# Minibinder substitutions against an ABM domain-containing protein

The target is an ABM domain-containing protein.

Target sequence: MAKYALYAELKPKPGKEAEIEAFLKQGAEMAKDEKGTVTWYGFKEDNGTYGVFDTFDDEAGRDAHLNGEIAKALFAVADEYFSEAPKIHKIALLAEKL

Starting binder: SSPKRKKGMNEILEEKAARLKEEIEELKALLEELRGRLEAGEGEEEVRAAIFSAKFQLSFILSTLESMPGGPLSEEEVEEVKRVIRQ

Modelled complex:
Amino acid sequence: MAKYALYAELKPKPGKEAEIEAFLKQGAEMAKDEKGTVTWYGFKEDNGTYGVFDTFDDEAGRDAHLNGEIAKALFAVADEYFSEAPKIHKIALLAEKL
Amino acid sequence: SSPKRKKGMNEILEEKAARLKEEIEELKALLEELRGRLEAGEGEEEVRAAIFSAKFQLSFILSTLESMPGGPLSEEEVEEVKRVIRQ
């Protein structure tokens, strides 16, 4: 169903890991109200880095999410909590298993 | 003709803005309480996470209000909320 995705790399400042984890939990709740967002995963990699992987049915929905209020809210507070600006990767999904 | 119970679009937007403004005040009060708890040394990690969540929610509400037609917040109100977020 979903054909497009975003992968966001999130690098917390040292000592801000709890804040980033709270963001991921809150972001998942807010994403439930975003009709164009099909799935939303906040994750911590085994090496300790953080990210978001979310999926969309089309490019328009993906681009609307990037310009949406959740993204704006994140970037408005990012300098205090991240060691660098979140890095965004736009993805076309080539295969899936649900 | 009978009074209409159906709300117009402007009325719906005004009610949404009023509710969001109430949420702003609630979040400002929560941040004040959480900041006091942090200064008292209570549950530092949990309190820091809660402060972030409140700031993020404030930022989301501010962005939502700024995107609404009719400018429901004055420039002074926007700057006050931004100041609270940056504390």

All structures here are computed, and every statement about binding comes from a prediction of interface quality rather than a measurement.

## The helix 2 face opposite target Glu19 and Tyr81

Phe52→Gly, in the binder's second helix, is predicted to diminish binding sharply. Phe52 rests against target Glu19, Ala22, Phe23 and Tyr81, whereas the mutant cannot be placed reliably. Glycine probably costs both nonpolar contact and helix stability. The starting design remains the incumbent, the best so far and the basis for the next mutant.

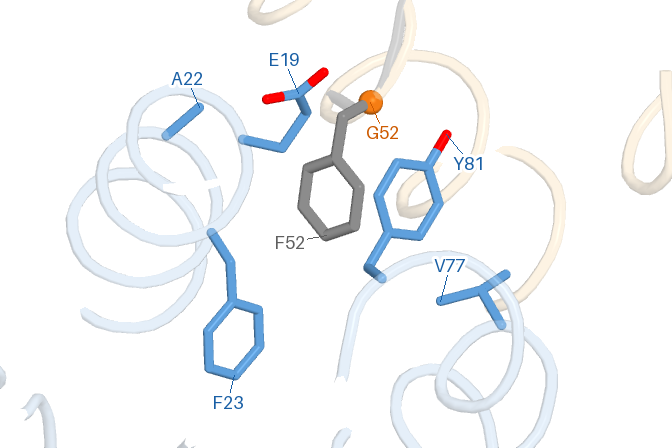
Phe52→Gly overlaid on the earlier pose, with the old side chain gray, the new residue orange, and target Glu19, Ala22, Phe23 and Tyr81 blue. Each close-up shows one of several predicted models, with close polar atoms joined by dashes; a bond that most other predictions lack is treated as absent in the text.

Arg48→Glu also greatly diminishes predicted binding. Arg48, a turn earlier, forms a salt bridge with target Glu19, and no dependable complex emerges without it. Facing negative charges are the likely problem.

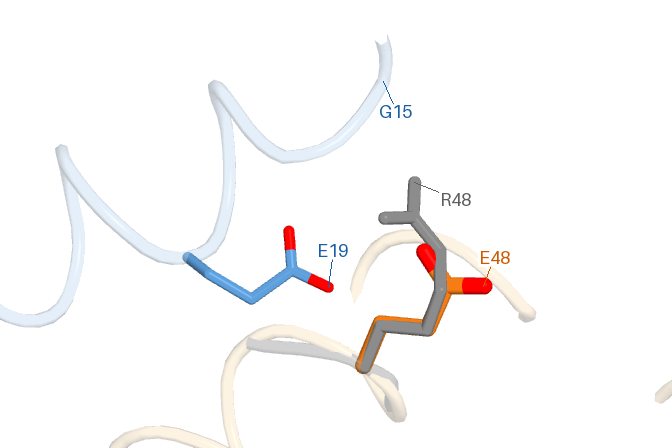
Arg48→Glu overlaid on the earlier pose, near target Gly15 and Glu19.

With Phe52→Asn, binding is expected to diminish steeply. The ring's contacts give way to an uncertain placement. A polar amide plausibly suits target Phe23 and Tyr81 poorly, and asparagine is also a weak helix former.

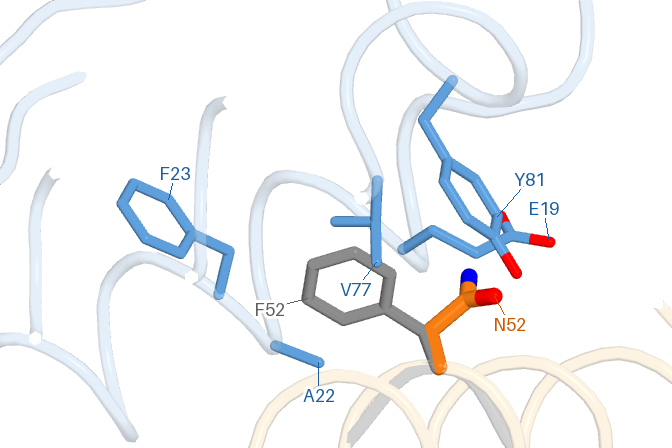
Phe52→Asn overlaid on the earlier pose, among target Glu19, Phe23 and Tyr81.

Lys55→Asn is predicted to diminish binding severely. Binder Lys55 makes a salt bridge to target Glu80 and a hydrogen bond to Tyr81, while the mutant has no settled pose. Short, neutral asparagine presumably supplies neither the reach nor the charge.

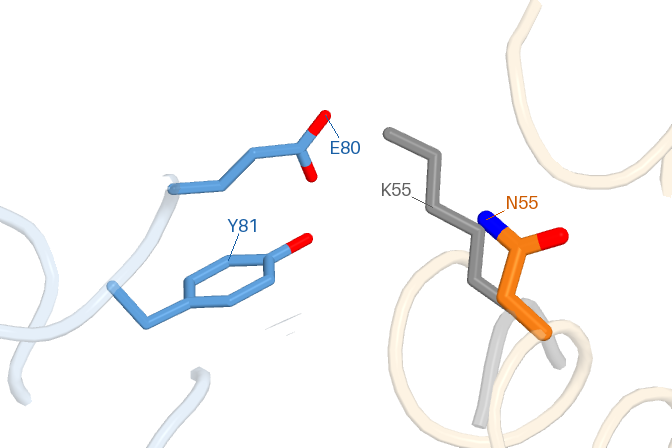
Lys55→Asn beside target Glu80 and Tyr81.

## The middle of helix 2

Phe52→Ala/Ser59→Ala is predicted to boost binding greatly and becomes the incumbent. Ala52 still touches target Glu19, Phe23 and Tyr81, though no longer Ala22. Ala59 stays against target Ala73, giving up serine's hydrogen bond to that residue's backbone. Elsewhere, binder Gln57 now leans on target Gln26, and binder Ser67 gains a hydrogen bond to target Glu69.

Alanine offers a small nonpolar surface and favors helices, which may distinguish it from glycine and asparagine at position 52. Neither substitution is tested alone, so the credit belongs to the pair.

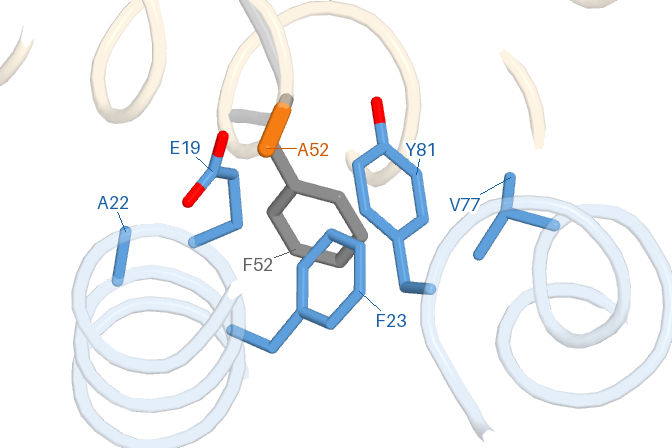
Phe52→Ala with target Glu19, Ala22, Phe23 and Tyr81.

Against this new incumbent, Lys55→Ile/Phe60→Met strongly diminishes predicted binding. Beforehand, Lys55 pairs with target Glu80, and Phe60 lies against target Met30, Glu69 and Ile70; afterward, the binder's position is unresolved. The missing charge, the missing ring or both could be responsible.

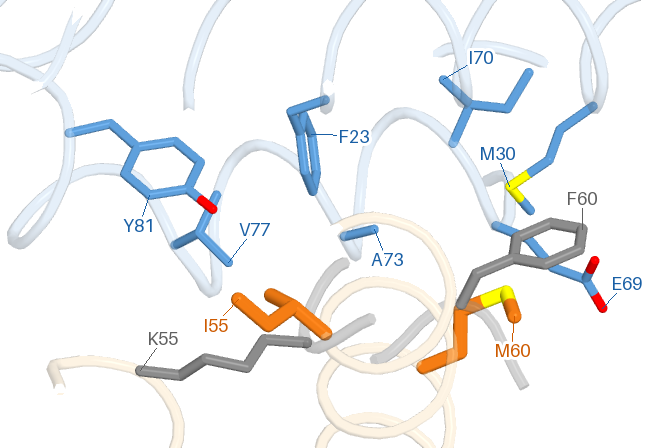
Lys55→Ile/Phe60→Met with target Phe23, Met30, Glu69, Ile70 and Tyr81.

Phe60→Lys is likewise expected to diminish binding by a wide margin. No trustworthy pose remains, even though target Glu69 offers an opposite charge. This suggests that covering nonpolar Met30 and Ile70 on the target matters more here than charge pairing.

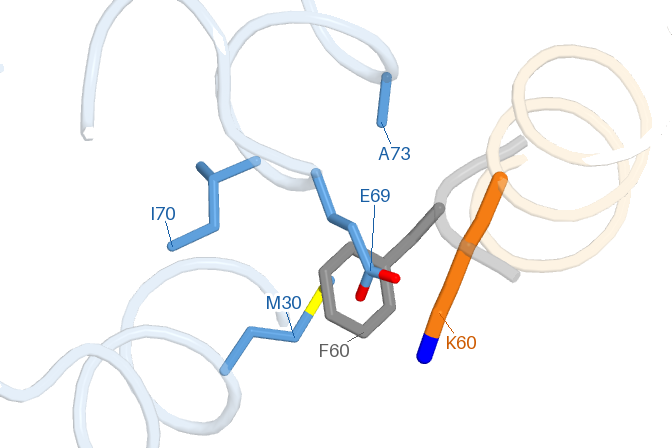
Phe60→Lys facing target Met30, Glu69, Ile70 and Ala73.

For Ala49→Lys/Ala52→Glu, modelled binding diminishes drastically. The incumbent's Ala49 touches target Ala18, and its Ala52 meets target Glu19, Phe23 and Tyr81. The mutant finds no convincing fit. Long, charged side chains may crowd this close approach, and Glu52 may repel target Glu19, but their effects cannot be separated.

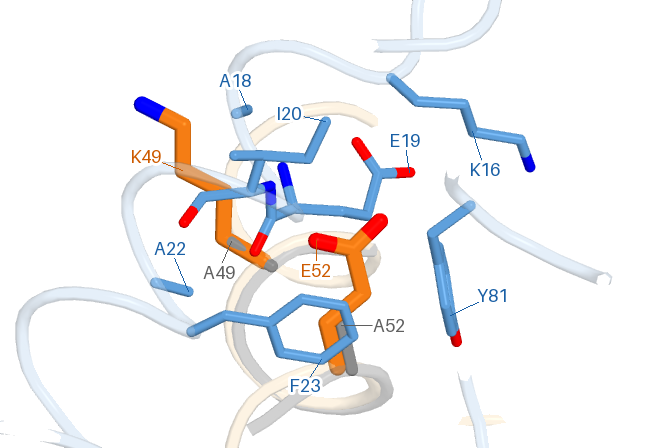
Ala49→Lys/Ala52→Glu overlaid on the earlier pose, near target Ala18, Glu19, Phe23 and Tyr81.

## The target Glu69 region and the interface edges

Ser63→Ala, farther along helix 2, is predicted to boost binding and is carried forward. In the incumbent, Ser63 rests on target Glu69 without the hydrogen bond it makes in the starting design. Alanine keeps that contact and adds target Lys72. Trading a dispensable hydroxyl for a better helix former plausibly improves the fit.

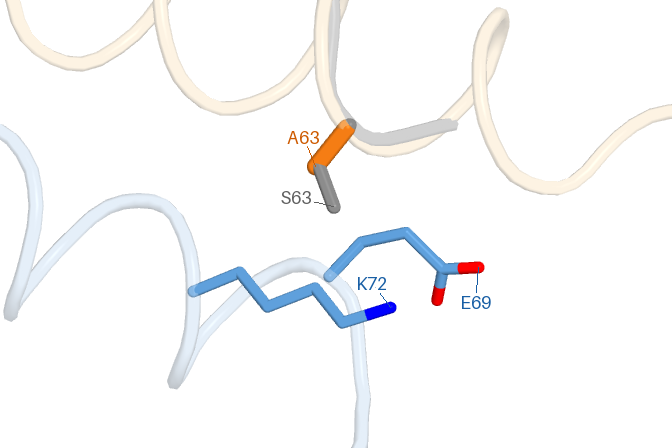
Ser63→Ala beside target Glu69 and Lys72.

Glu45→Pro leaves predicted binding about the same and is not kept. Glu45 lies against target Ala18, which proline only grazes. The contact seems to contribute little, and proline may be tolerated because it sits near the start of helix 2.

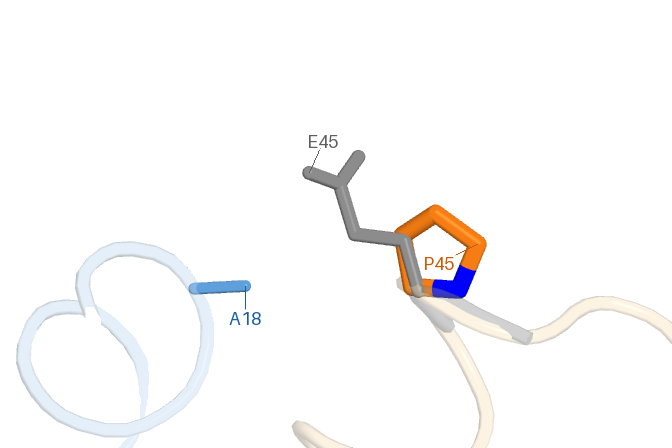
Glu45→Pro next to target Ala18.

Phe60→Arg is predicted to diminish binding heavily. With the ring gone from target Met30, Glu69 and Ile70, the complex becomes uncertain. As with lysine, a charged group seems a poor match for this largely nonpolar patch.

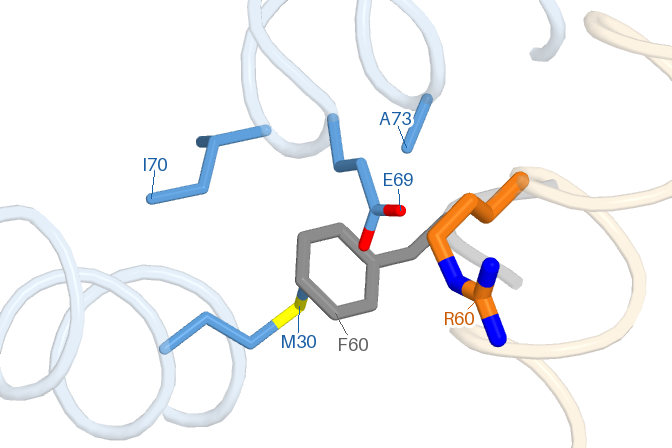
Phe60→Arg with target Met30, Glu69, Ile70 and Ala73.

Computed binding is essentially unchanged by Gln87→Arg, so the incumbent stands. Gln87, in the binder's C-terminal loop, merely brushes target Glu80, and arginine holds no consistent contact. The position is probably too peripheral for an added charge to help.

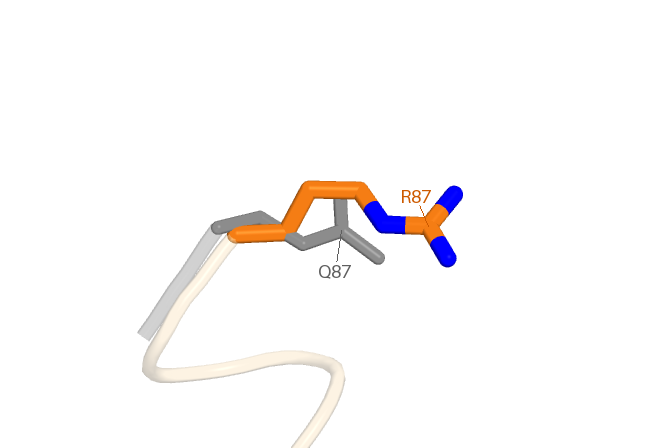
Gln87→Arg, with no target residue close enough to be drawn.

## Opposite target Ala18 and Glu19

Arg48→Glu, now made alongside Ala52, Ala59 and Ala63, again sharply diminishes predicted binding. Arginine's salt bridge and packing with target Glu19 are replaced by an unreliable pose. The improvements elsewhere apparently cannot offset this charge reversal.

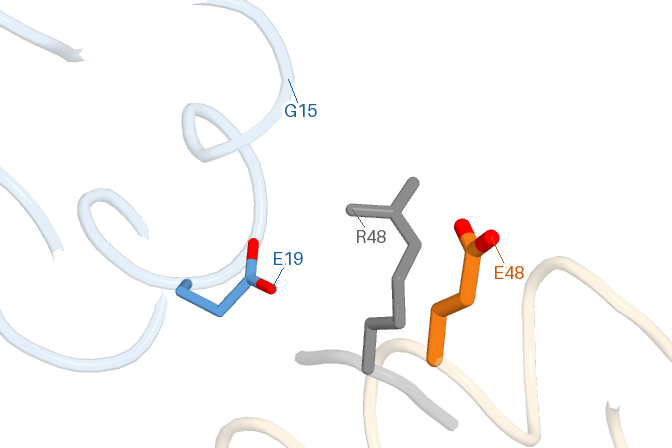
Arg48→Glu near target Gly15 and Glu19.

Ala49→Val is expected to boost binding and joins the incumbent. Valine keeps the contact with target Ala18 and extends to Glu19, while the backbone of binder Ser53 gains a hydrogen bond to target Gln26. In exchange, binder Gln57 loses its hydrogen bond and packing with Gln26, and binder Arg48 retains only its salt bridge to Glu19. A modestly larger nonpolar group may fill this space well enough to outweigh those losses.

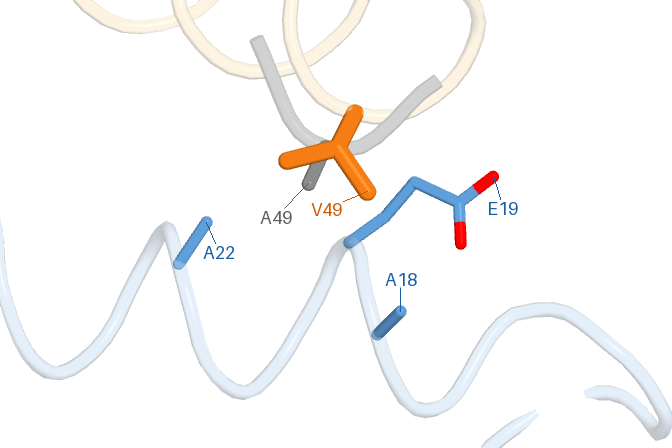
Ala49→Val against target Ala18, Glu19 and Ala22.

## Around target Met30 and Ala73

Phe60→Pro greatly diminishes modelled binding. Proline still meets target Met30 and Glu69 but trades Ile70 for Ala73. Other binder contacts shift too: Ala52 loses target Phe23, Ala63 loses target Glu69, Phe56 exchanges target Leu74 for Gly27, and Arg48 settles back onto target Glu19. Beyond removing the ring, a proline this deep in helix 2 probably distorts the binding face.

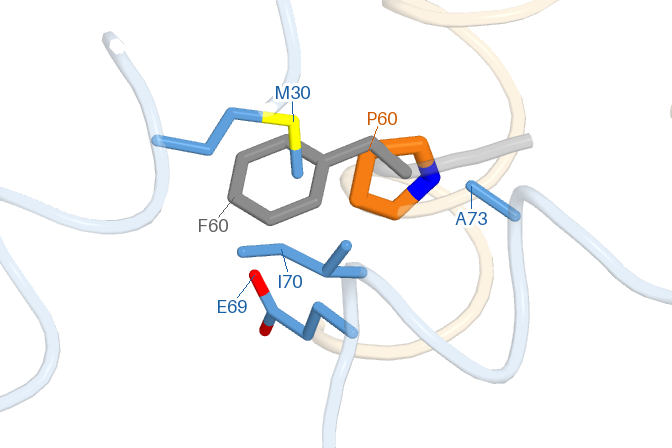
Phe60→Pro among target Met30, Glu69, Ile70 and Ala73.

Binding is predicted to diminish severely with Phe56→Arg. Phe56 occupies the center of the interface, surrounded by target Phe23, Gln26, Met30, Ala73 and Leu74. The mutant has no credible placement, likely because burying a charge among these mostly hydrophobic residues is costly.

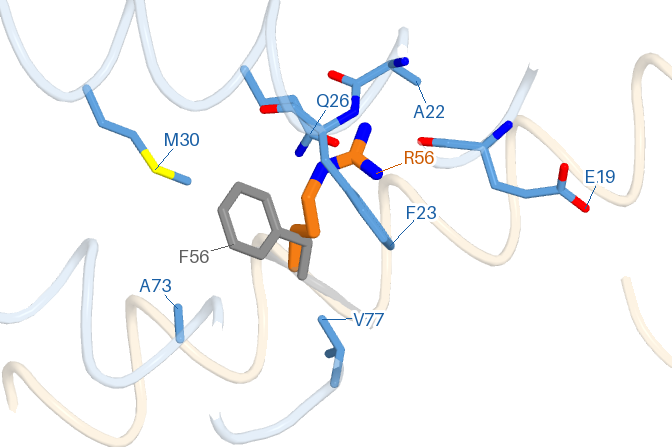
Phe56→Arg overlaid on the earlier pose, with target Phe23, Gln26, Met30 and Ala73.

Phe56→Glu/Thr64→Tyr is also predicted to diminish binding steeply. The binder adopts a different pose, in which Glu56 has no lasting target contact. Whereas Thr64 only skims target Glu69, Tyr64 lies against target Phe75, Ala78 and Asp79 and hydrogen-bonds to the Phe75 backbone. Loss of the central ring is a plausible cause, given Phe56→Arg, although tyrosine's share is not isolated.

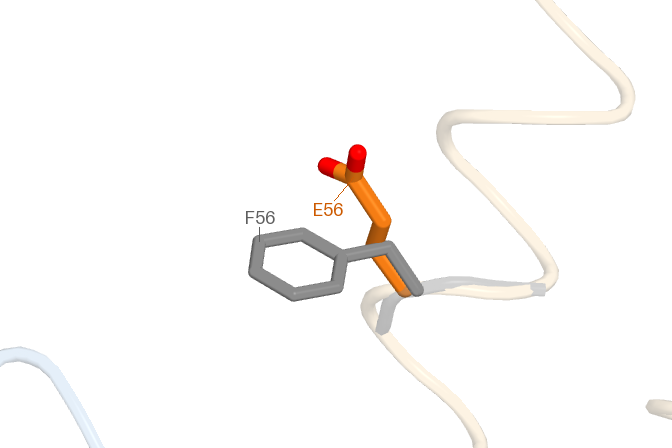
Phe56→Glu with the old binder overlaid on the new pose and no target residue close enough to be drawn.

Phe60→Arg, repeated with Val49 present, diminishes expected binding by a large amount. This time arginine is placed against target Met30 and Glu69, but it misses Ile70. Binder Thr64 gains a hydrogen bond to target Glu69 as binder Ser67 loses its own, and the backbone bond from binder Ser53 to target Gln26 disappears. Arginine can apparently reach the patch without reproducing the ring's fit.

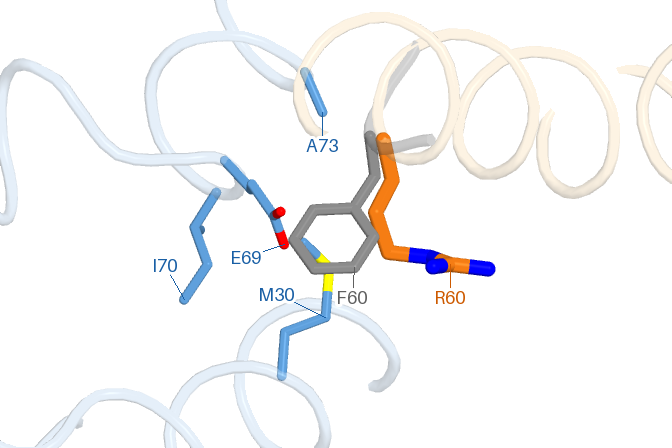
Phe60→Arg beside target Met30, Glu69, Ile70 and Ala73.

## The whole interface

The best design overall carries Ala49→Val/Phe52→Ala/Ser59→Ala/Ser63→Ala. It is predicted to bind far better than the start, and its interface is modelled with confidence.

Final binder: SSPKRKKGMNEILEEKAARLKEEIEELKALLEELRGRLEAGEGEEEVRVAIASAKFQLAFILATLESMPGGPLSEEEVEEVKRVIRQ

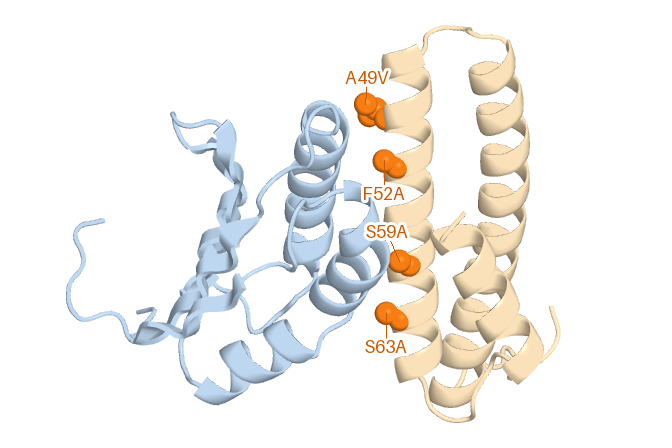
The final complex, with the target pale blue, the binder pale orange and the side chains that differ from the start as orange spheres.

Against this target, the predictions favor a single helical face with an aromatic center. Binder Phe56 sits among target Phe23, Gln26, Met30, Ala73 and Leu74, while binder Phe60 covers target Met30, Glu69 and Ile70. Compact nonpolar side chains are favored around them: valine at binder position 49, alanine at 63, and alanines at 52 and 59, which are supported as a pair.

Long, positive side chains are preferred at binder positions 48 and 55, where they pair with target Glu19 and Glu80 respectively. Binder Ser53 and Ser67 add hydrogen bonds to target Gln26 and Glu69, though neither serine is tested directly. Binder positions 45 and 87 tolerate the substitutions tried.

The predictions argue against a charged residue in place of either central ring, proline at 60, a negative charge at 48, asparagine at 55, and glycine or asparagine at 52. They also disfavor introducing long, charged side chains at 49 and 52 together.